Mutating an antibody Fv against a Gelderlandvirus DUF1292 domain-containing protein

The target was a DUF1292 domain-containing protein from Gelderlandvirus: MTVMNFKGVGREATVIDTSFDEISVLNLDVIEHDYQGQNYELVSIIRKDADGNTEISLMKAEAEKLRDYLNVVLPTMKGNE

The starting Fv, numbered sequentially along each chain, was: VH: QVQLQESGPGLVKPSETLSLTCTVSGGSISSEDDLWTWIRQSPGKGLEWIGHIHSSGKTSYNPSLKSRLTISIDTSKTQFSLKLSSVTAADTAIYYCVRDDIVIAFDIWGQGTMVTVSS VL: DIQMTQSPSSLSASVGDRVTITCQASQDLSNFLNWYQQKPGKAPKLLIYDSKKLQTGVPSRFSGSGSGTDFTFTISSLQPEDIATYFCQHIKIKPGAFGGGTKVEIK

Co-folded model of the target and the binder:
């Protein structure tokens, strides 16, 4: 089972998956980043599970390409029922 | 709200098995978000993560203790337990049961129980 | 294994002082580092998780910062009830490791 919940008035969302006798949490947010005096926003993707935690951050343009990729491949993927 | 309480013998002889139970009250032990965890604290090693169990029965153990360690869960009694075989003086510590909320961290701790390994 | 180095091992400060504690990790943790307070004879209490997120009910004078390998815990204005030992903990890989602790005293 997979459930997505947005948090309050922010852009944070949490996805919980309990497939295959395991739990994982996907935390999605938009975060600020300062680099060499420039402030810009990143899409933060955090996966948490029983074995550890991983974070990746995407530039907006990278997130747009990921969205486009997912739109192409998801209709043909086998579901996890 | 949710409370954890350790129970078990405070004195264990060398080479025997240390056995502790954690009772969970004020909430469910069957939450899919939680890992039911054992941590110990000693003057020599400080805070040490022993292992955890999910309500599904899946476990993960500290590699240094894995060969001697069993963690179990009984959802009908709202309890999880620790067995550590072949103990030595190095296993003398305060043992805590802890809720590891996967989203947050170790957010609820029991009071701790002192276990002394001595002849 | 990921090693955690916490500094200093102890400190003394006056009420109202700003207190700073650091943790260094041997590997990149991203933001997966927590801070705990332990008063004598009590279990640790979670103060901050994921480097800078304040746990519910924790006073705002406590804060955390950093990412990667260098992390800082700050008490903006030390209070008498803040006398305790403070521990960092990584959760990048589970089971994670704790730092050696920092004992905070009032001078």
């Amino acid at each position: 089972m997979t459930v997505m919940n947005f948090k309050g008035v922010g852009r944070e969302a949490t996805v919980i998956d309990t497939s295959f006798d395991e739990i994982s949490v996907l935390n999605l947010d938009v975060i600020e980043h300062d680099y060499q005096g420039q402030n810009y926003e990143l899409v933060s993707i955090i996966r948490k599970d029983a074995d550890g935690n991983t974070e990746i951050s995407l530039m907006k343009a990278e997130a747009e390409k990921l969205r486009d990729y997912l739109n192409v491949v998801l209709p043909t993927m086998k579901g996890n029922e | 709200q949710v409370q954890l309480q350790e129970s078990g013998p405070g004195l264990v002889k060398p080479s025997e098995t240390l056995s502790l139970t954690c009772t969970v009250s004020g909430g469910s032990i069957s939450s899919e978000d939680d890992l039911w965890t054992w941590i110990r604290q000693s003057p020599g090693k400080g805070l040490e993560w022993i292992g955890h169990i999910h309500s599904s029965g899946k476990t993960s153990y500290n590699p240094s203790l894995k060969s001697r360690l069993t963690i179990s869960i009984d959802t009908s009694k709202t309890q999880f337990s620790l067995k550590l075989s072949s103990v030595t003086a190095a296993d003398t510590a305060i043992y805590y049961c802890v809720r590891d909320d996967i989203v947050i961290a170790f957010d609820i701790w029991g009071q701790g129980t002192m276990v002394t390994v001595s002849s | 294994d990921i090693q955690m180095t916490q500094s200093p091992s102890s400190l003394s400060a006056s009420v109202g002082d700003r207190v700073t504690i650091t943790c260094q990790a041997s590997q990149d943790l991203s933001n997966f580092l927590n801070w705990y307070q332990q008063k004598p004879g009590k279990a640790p209490k979670l103060l901050i998780y994921d480097s800078k997120k304040l746990q519910t009910g924790v006073p705002s004078r406590f804060s955390g910062s950093g990412s990667g390998t260098d992390f800082t815990f700050t008490i903006s204005s030390l209070q008498p009830e803040d006398i305790a030992t403070y521990f960092c903990q990584h959760i990048k890989i589970k089971p994670g490791a704790f730092g050696g602790g920092t004992k905070v005293e009032i001078k």

All structures and outcomes here came from computational prediction, and none was confirmed by experiment.

The first design made heavy Ile102His in CDR-H3. The starting Fv had no reliably predicted position on the target, so Ile102 had no known partners. The design underperformed the start in silico. Its own placement was also uncertain, leaving no contacts to explain why the polar ring fared worse than the branched hydrocarbon.

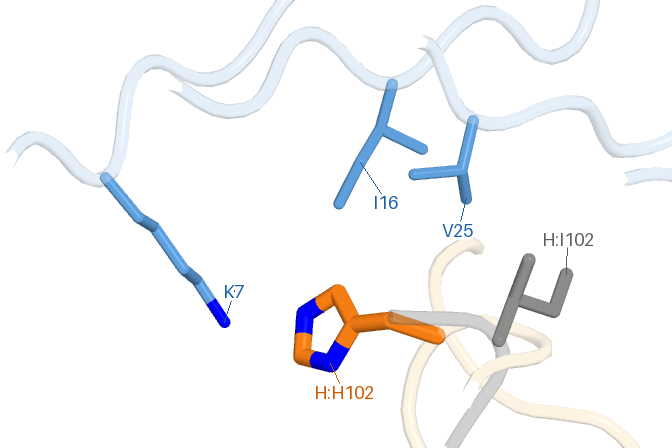
Heavy Ile102His near target Lys7, Ile16 and Val25, with the old binder laid onto the new pose, the old side chain gray, the new one orange and the target blue. These views use one predicted model apiece and draw its polar contacts as dashes; the discussion ignores those that don't recur across predictions.

Heavy Ile102Ala cut the same side chain down to a methyl group. This design also underperformed in silico, again without a dependable model of the complex. Together, the two substitutions suggested that the position favored a sizeable aliphatic residue.

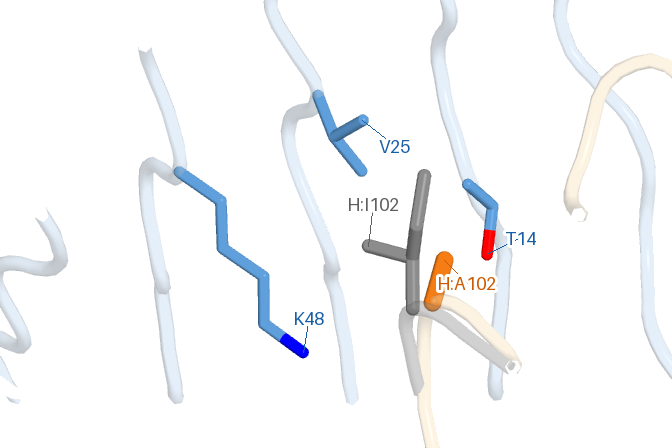
Heavy Ile102Ala near target Thr14, Val25 and Lys48, with the old binder laid onto the new pose.

Light Ile91His changed a CDR-L3 residue whose contacts were likewise unknown. The result was about level with the start, which remained the incumbent, or best design so far. The docking stayed unresolved, and histidine showed no evident advantage.

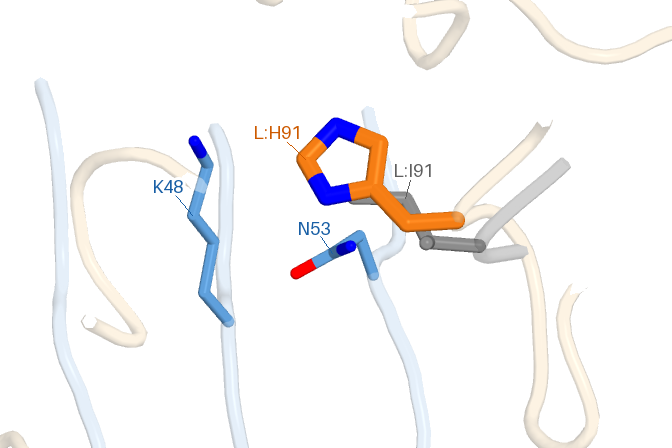
Light Ile91His with target Lys48 and Asn53.

Next came heavy Lys58Arg + light Phe32Leu, in CDR-H2 and CDR-L1, where neither old residue had assignable partners. The pair underperformed in silico. Arginine kept the positive charge and leucine gave up an aromatic ring, but without a trustworthy complex neither could be singled out.

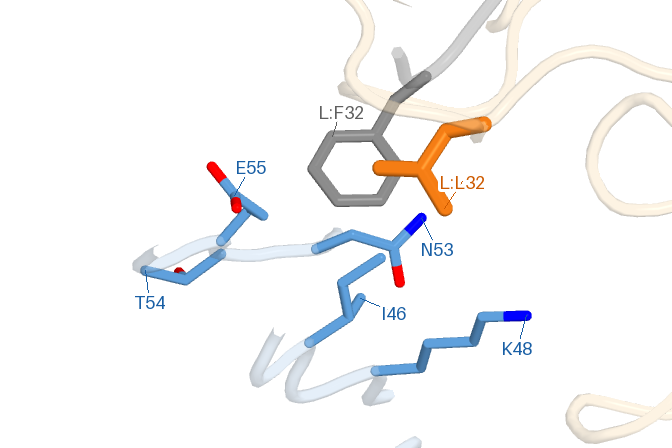
Light Phe32Leu with target Ile46, Lys48, Asn53, Thr54 and Glu55.

Light Phe32Trp + light Ile93Pro enlarged that ring and put a proline into CDR-L3, still with no established contacts to go on. In silico, the incumbent outperformed it. Tryptophan needs more room and proline restricts the backbone, so either might have been costly, though the model was too uncertain to tell.

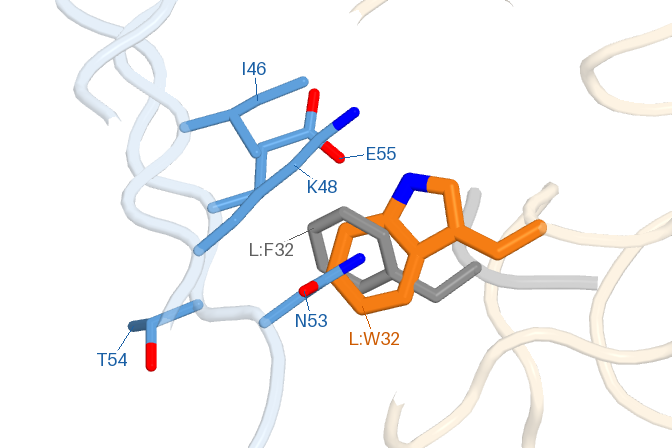
Light Phe32Trp with target Ile46, Lys48, Asn53, Thr54 and Glu55.

Heavy Lys58Ile + light Phe32Leu returned to the earlier pair of unplaced residues, this time removing the heavy-chain charge. It underperformed in silico and gave no credible docking. Light Leu32 was common to both attempts, which cast suspicion on it without isolating its effect.

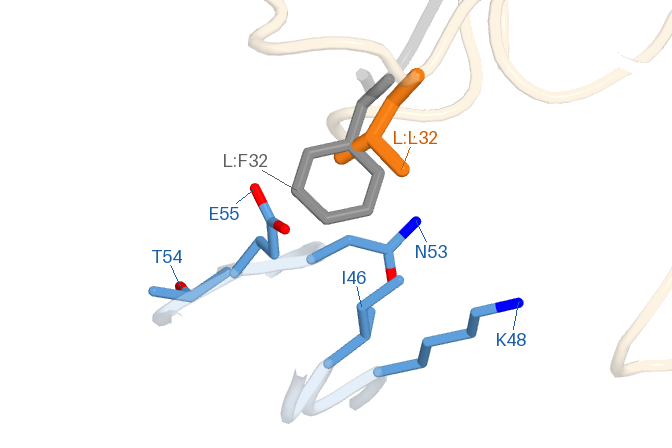
Light Phe32Leu with target Ile46, Lys48, Asn53, Thr54 and Glu55.

Heavy Lys58Arg + light Lys92Tyr replaced two lysines of undetermined role, the second in CDR-L3. The outcome was another underperformance in silico, with no reliable contacts to account for it. Every design altering heavy Lys58 had fallen behind, but each had carried a second mutation.

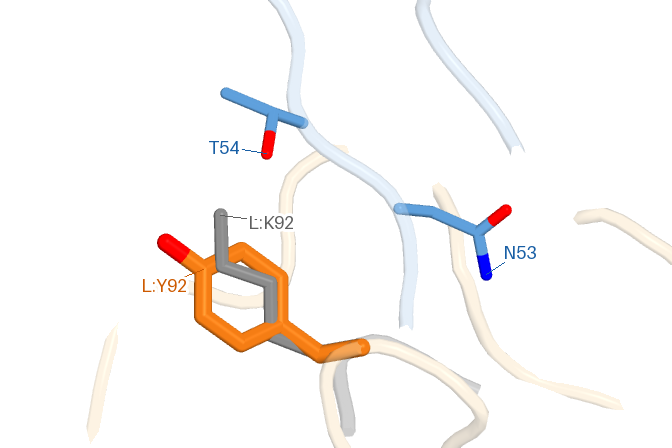
Light Lys92Tyr with target Asn53 and Thr54.

Heavy His52Thr + light Phe32Ile exchanged rings in CDR-H2 and CDR-L1, neither with known partners, for smaller, beta-branched side chains. This combination underperformed in silico, so the starting sequence stood. A loss of flat packing surface was a possible cause, but the binding mode remained too doubtful to check.

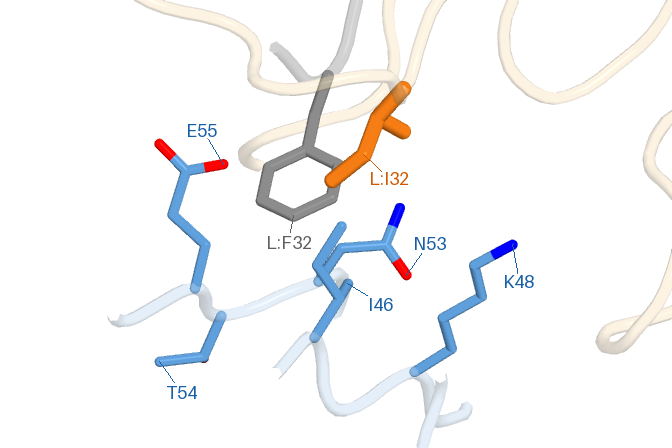
Light Phe32Ile with target Ile46, Lys48, Asn53, Thr54 and Glu55.

Heavy His54Tyr put a longer aromatic side chain in CDR-H2, where the histidine's contacts could not be assigned. It outperformed the start in silico and became the incumbent. The complex could now be interpreted, with Tyr54 resting against Glu22 and Ile23 in a target loop. A tyrosine ring can cover nonpolar atoms while its hydroxyl tolerates polar surroundings, which probably suited this partly acidic, partly hydrophobic patch.

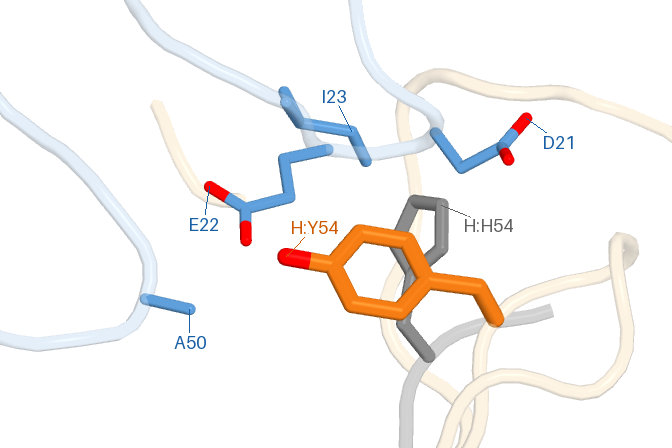
Heavy His54Tyr with target Asp21, Glu22, Ile23 and Ala50.

On that background, heavy Leu35Trp enlarged a CDR-H1 residue that lay against target Ala50. The design outperformed the incumbent in silico and replaced it. Trp35 kept that contact, extended to target Ile23 and Asp49, and hydrogen-bonded to Glu22. The indole, a broad surface with its own hydrogen-bond donor, likely helped by spanning two target loops.

Nearby, heavy Tyr54 reached target Asp21, while heavy Ser56 and Lys58 bonded to the backbones of target Asp21 and Phe20, respectively. The gain came even though heavy Lys58 lost its salt bridge to target Glu22 and heavy Val103 left target Val25.

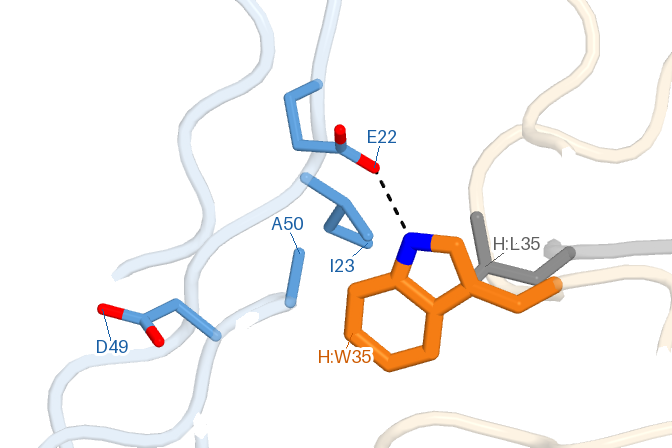
Heavy Leu35Trp with target Glu22, Ile23, Asp49 and Ala50.

Light Asn31Lys + light Ile91Thr followed. Asn31, in CDR-L1, had no consistent partner, and Ile91 bonded to target Asn53 through its own backbone. Outperforming the incumbent in silico, the pair was carried forward. Lys31 lay against target Ile46 and formed a salt bridge with Glu55, a good match for a long hydrocarbon stem with a charged tip. Thr91 kept the backbone bond and added a side-chain hydrogen bond to target Asn53.

Light Ser30 also bonded to target Glu55 and light Lys94 met target Ala50, while heavy Lys58 let go of target Phe20 and Asp21. Either mutation, or both, could have supplied the gain.

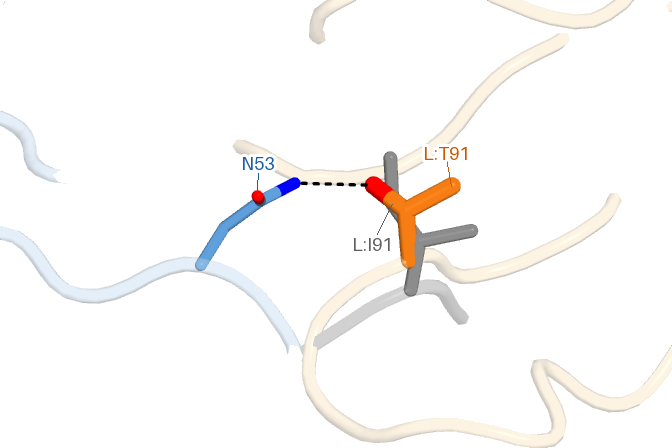
Light Ile91Thr with target Asn53.

Heavy Ser56Thr added a methyl group to a CDR-H2 serine that touched target Asp21 and hydrogen-bonded to its backbone. The design matched the incumbent in silico and was not adopted. Threonine made the same contacts, suggesting that the shared hydroxyl did the work and the methyl added little.

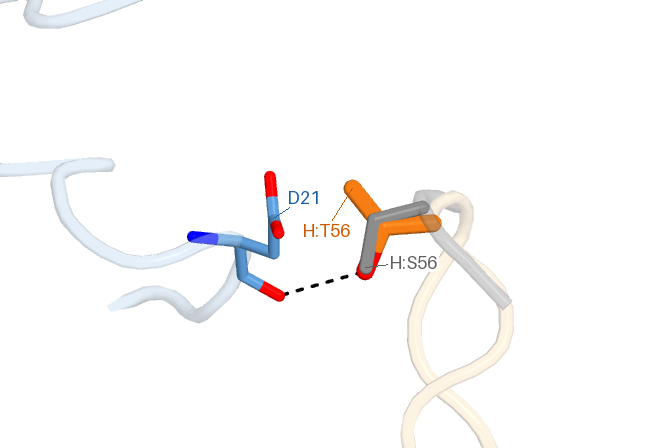
Heavy Ser56Thr with target Asp21.

Light Asp50Asn removed the charge from a CDR-L2 residue that formed a salt bridge with target Lys48. In silico it underperformed. Asn50 had no lasting contact with the target, and because the two side chains are close in size, the missing charge was the likely cause. Heavy Asp100 took up a salt bridge with target Lys48, and heavy Trp35 and Asp101 also engaged it, but this evidently did not compensate. Heavy Val103 lost its backbone bond to that lysine, heavy Ile102 left target Ser24, and light Lys94 left target Ala50.

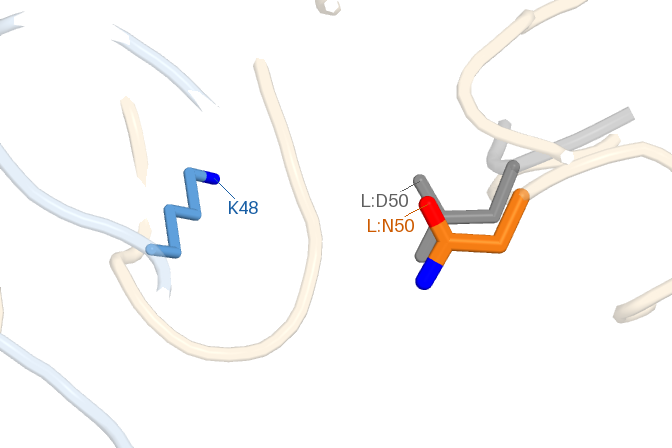
Light Asp50Asn with target Lys48.

Light Ser30Asn + light Thr91Gln altered two hydrogen-bonding residues: Ser30 bonded to target Glu55, and Thr91 to target Asn53 through both backbone and side chain. Performance in silico was essentially unchanged, and the incumbent stayed. Asn30 preserved the bond to target Glu55, while Gln91 held target Asn53 through its backbone alone. The threonine hydroxyl therefore seemed dispensable, at least in this pairing.

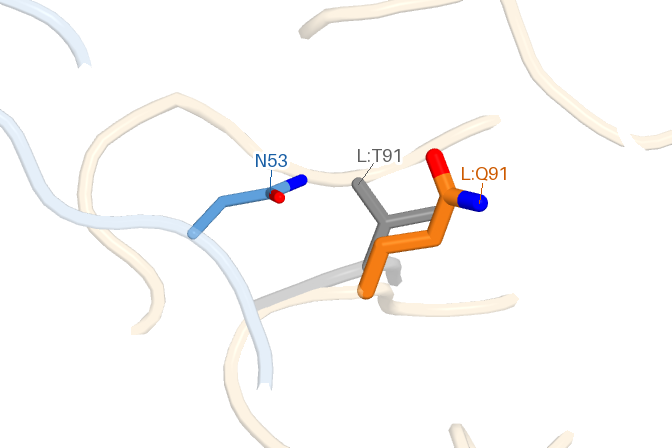
Light Thr91Gln with target Asn53.

In heavy Asp33Asn + light Phe32Tyr, the old CDR-H1 aspartate only grazed target Ile16 and Ile23, whereas the phenylalanine sat against target Ile46, Asn53, Thr54 and Glu55. The design underperformed in silico by a wide margin. Asn33 settled against target Ile23, but Tyr32 retained only Ile46 and Asn53. Light Lys31 lost both its packing and its salt bridge, and heavy Val103 lost its bond to target Lys48. New contacts from heavy Lys58 and light Lys94 did not make up for this.

The added hydroxyl may have disturbed the fit of CDR-L1 against the target strands. Every design replacing light Phe32 had done worse, although none had changed it alone.

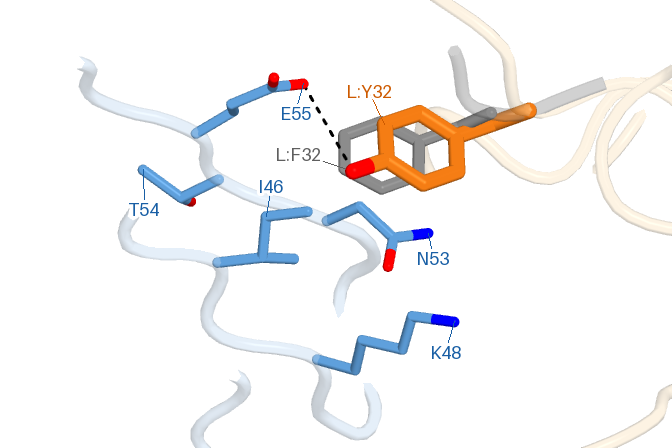
Light Phe32Tyr with target Ile46, Lys48, Asn53, Thr54 and Glu55.

Heavy Asp33Phe + heavy Ser60Lys changed the same loosely engaged aspartate beside target Ile16 and Ile23, along with a CDR-H2 serine that had no regular partner. This design outperformed the incumbent in silico and took its place. Phe33 packed against target Ile16, and Lys60 lay along target Ala50 and formed a salt bridge with Asp51, while light Lys94 lost its contact with target Ala50. A nonpolar ring beside isoleucine and a positive charge beside aspartate were both plausible gains, and their shares could not be separated.

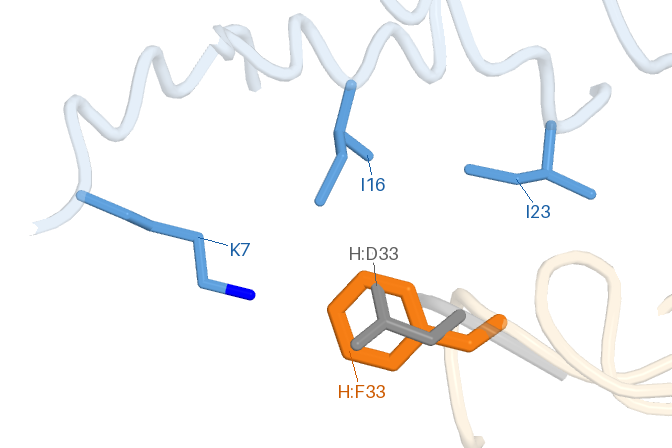
Heavy Asp33Phe with target Lys7, Ile16 and Ile23.

Heavy Phe106Leu shrank a CDR-H3 residue that made no persistent contact with the target. It performed on a par with the incumbent in silico and was not kept. Leu106 also stayed clear of the target, and the only new contact was between heavy Lys58 and target Asp21. Either hydrophobic residue apparently served at this position.

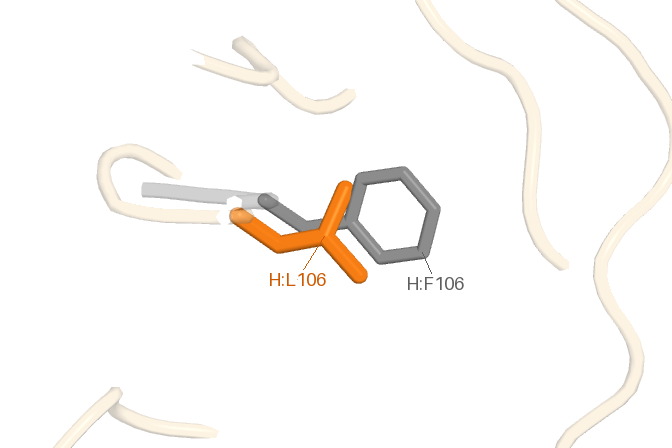
Heavy Phe106Leu, with no target residue close enough to be drawn.

The best design overall was the one that added heavy Asp33Phe + heavy Ser60Lys to the retained heavy His54Tyr, heavy Leu35Trp and light Asn31Lys + light Ile91Thr. It far outperformed the start in silico, although its interface was predicted with only moderate confidence.

Its sequence was: VH: QVQLQESGPGLVKPSETLSLTCTVSGGSISSEFDWWTWIRQSPGKGLEWIGHIYSSGKTKYNPSLKSRLTISIDTSKTQFSLKLSSVTAADTAIYYCVRDDIVIAFDIWGQGTMVTVSS VL: DIQMTQSPSSLSASVGDRVTITCQASQDLSKFLNWYQQKPGKAPKLLIYDSKKLQTGVPSRFSGSGSGTDFTFTISSLQPEDIATYFCQHTKIKPGAFGGGTKVEIK

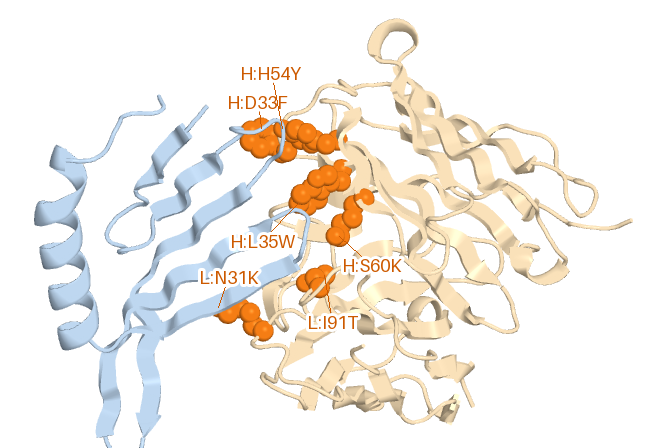
The whole final complex, with the target pale blue, the binder pale orange and the side chains that differ from the start as orange spheres.

For this target, the predictions favored large aromatic residues on the heavy chain. Tyr54 covered the target loop from Asp21 to Ile23, and Trp35 spanned Ile23, Asp49 and Ala50 while bonding to Glu22; each was an improvement by itself. Heavy Phe33 on target Ile16 fitted the same pattern, though it arrived in a pair. The models also favored keeping aliphatic heavy Ile102 against target Ile23, Ser24, Val25 and Lys48, and light Phe32 against target Ile46 and Asn53 to Glu55.

Around this packing, the predictions favored complementary charges: light Asp50 for target Lys48, light Lys31 for target Glu55 and heavy Lys60 for target Asp51, with only the first tested alone. Serine or threonine served at heavy 56, and a small polar residue at light 30. Heavy Val103 and light Thr91, Lys92 and Lys94 used their backbones to hold target Lys48, Asn53 and Asp51, so loop shape probably mattered there too. The mutations to avoid, on these predictions, were neutralizing light Asp50, putting histidine or alanine at heavy 102 and, less certainly, replacing light Phe32 or heavy Lys58.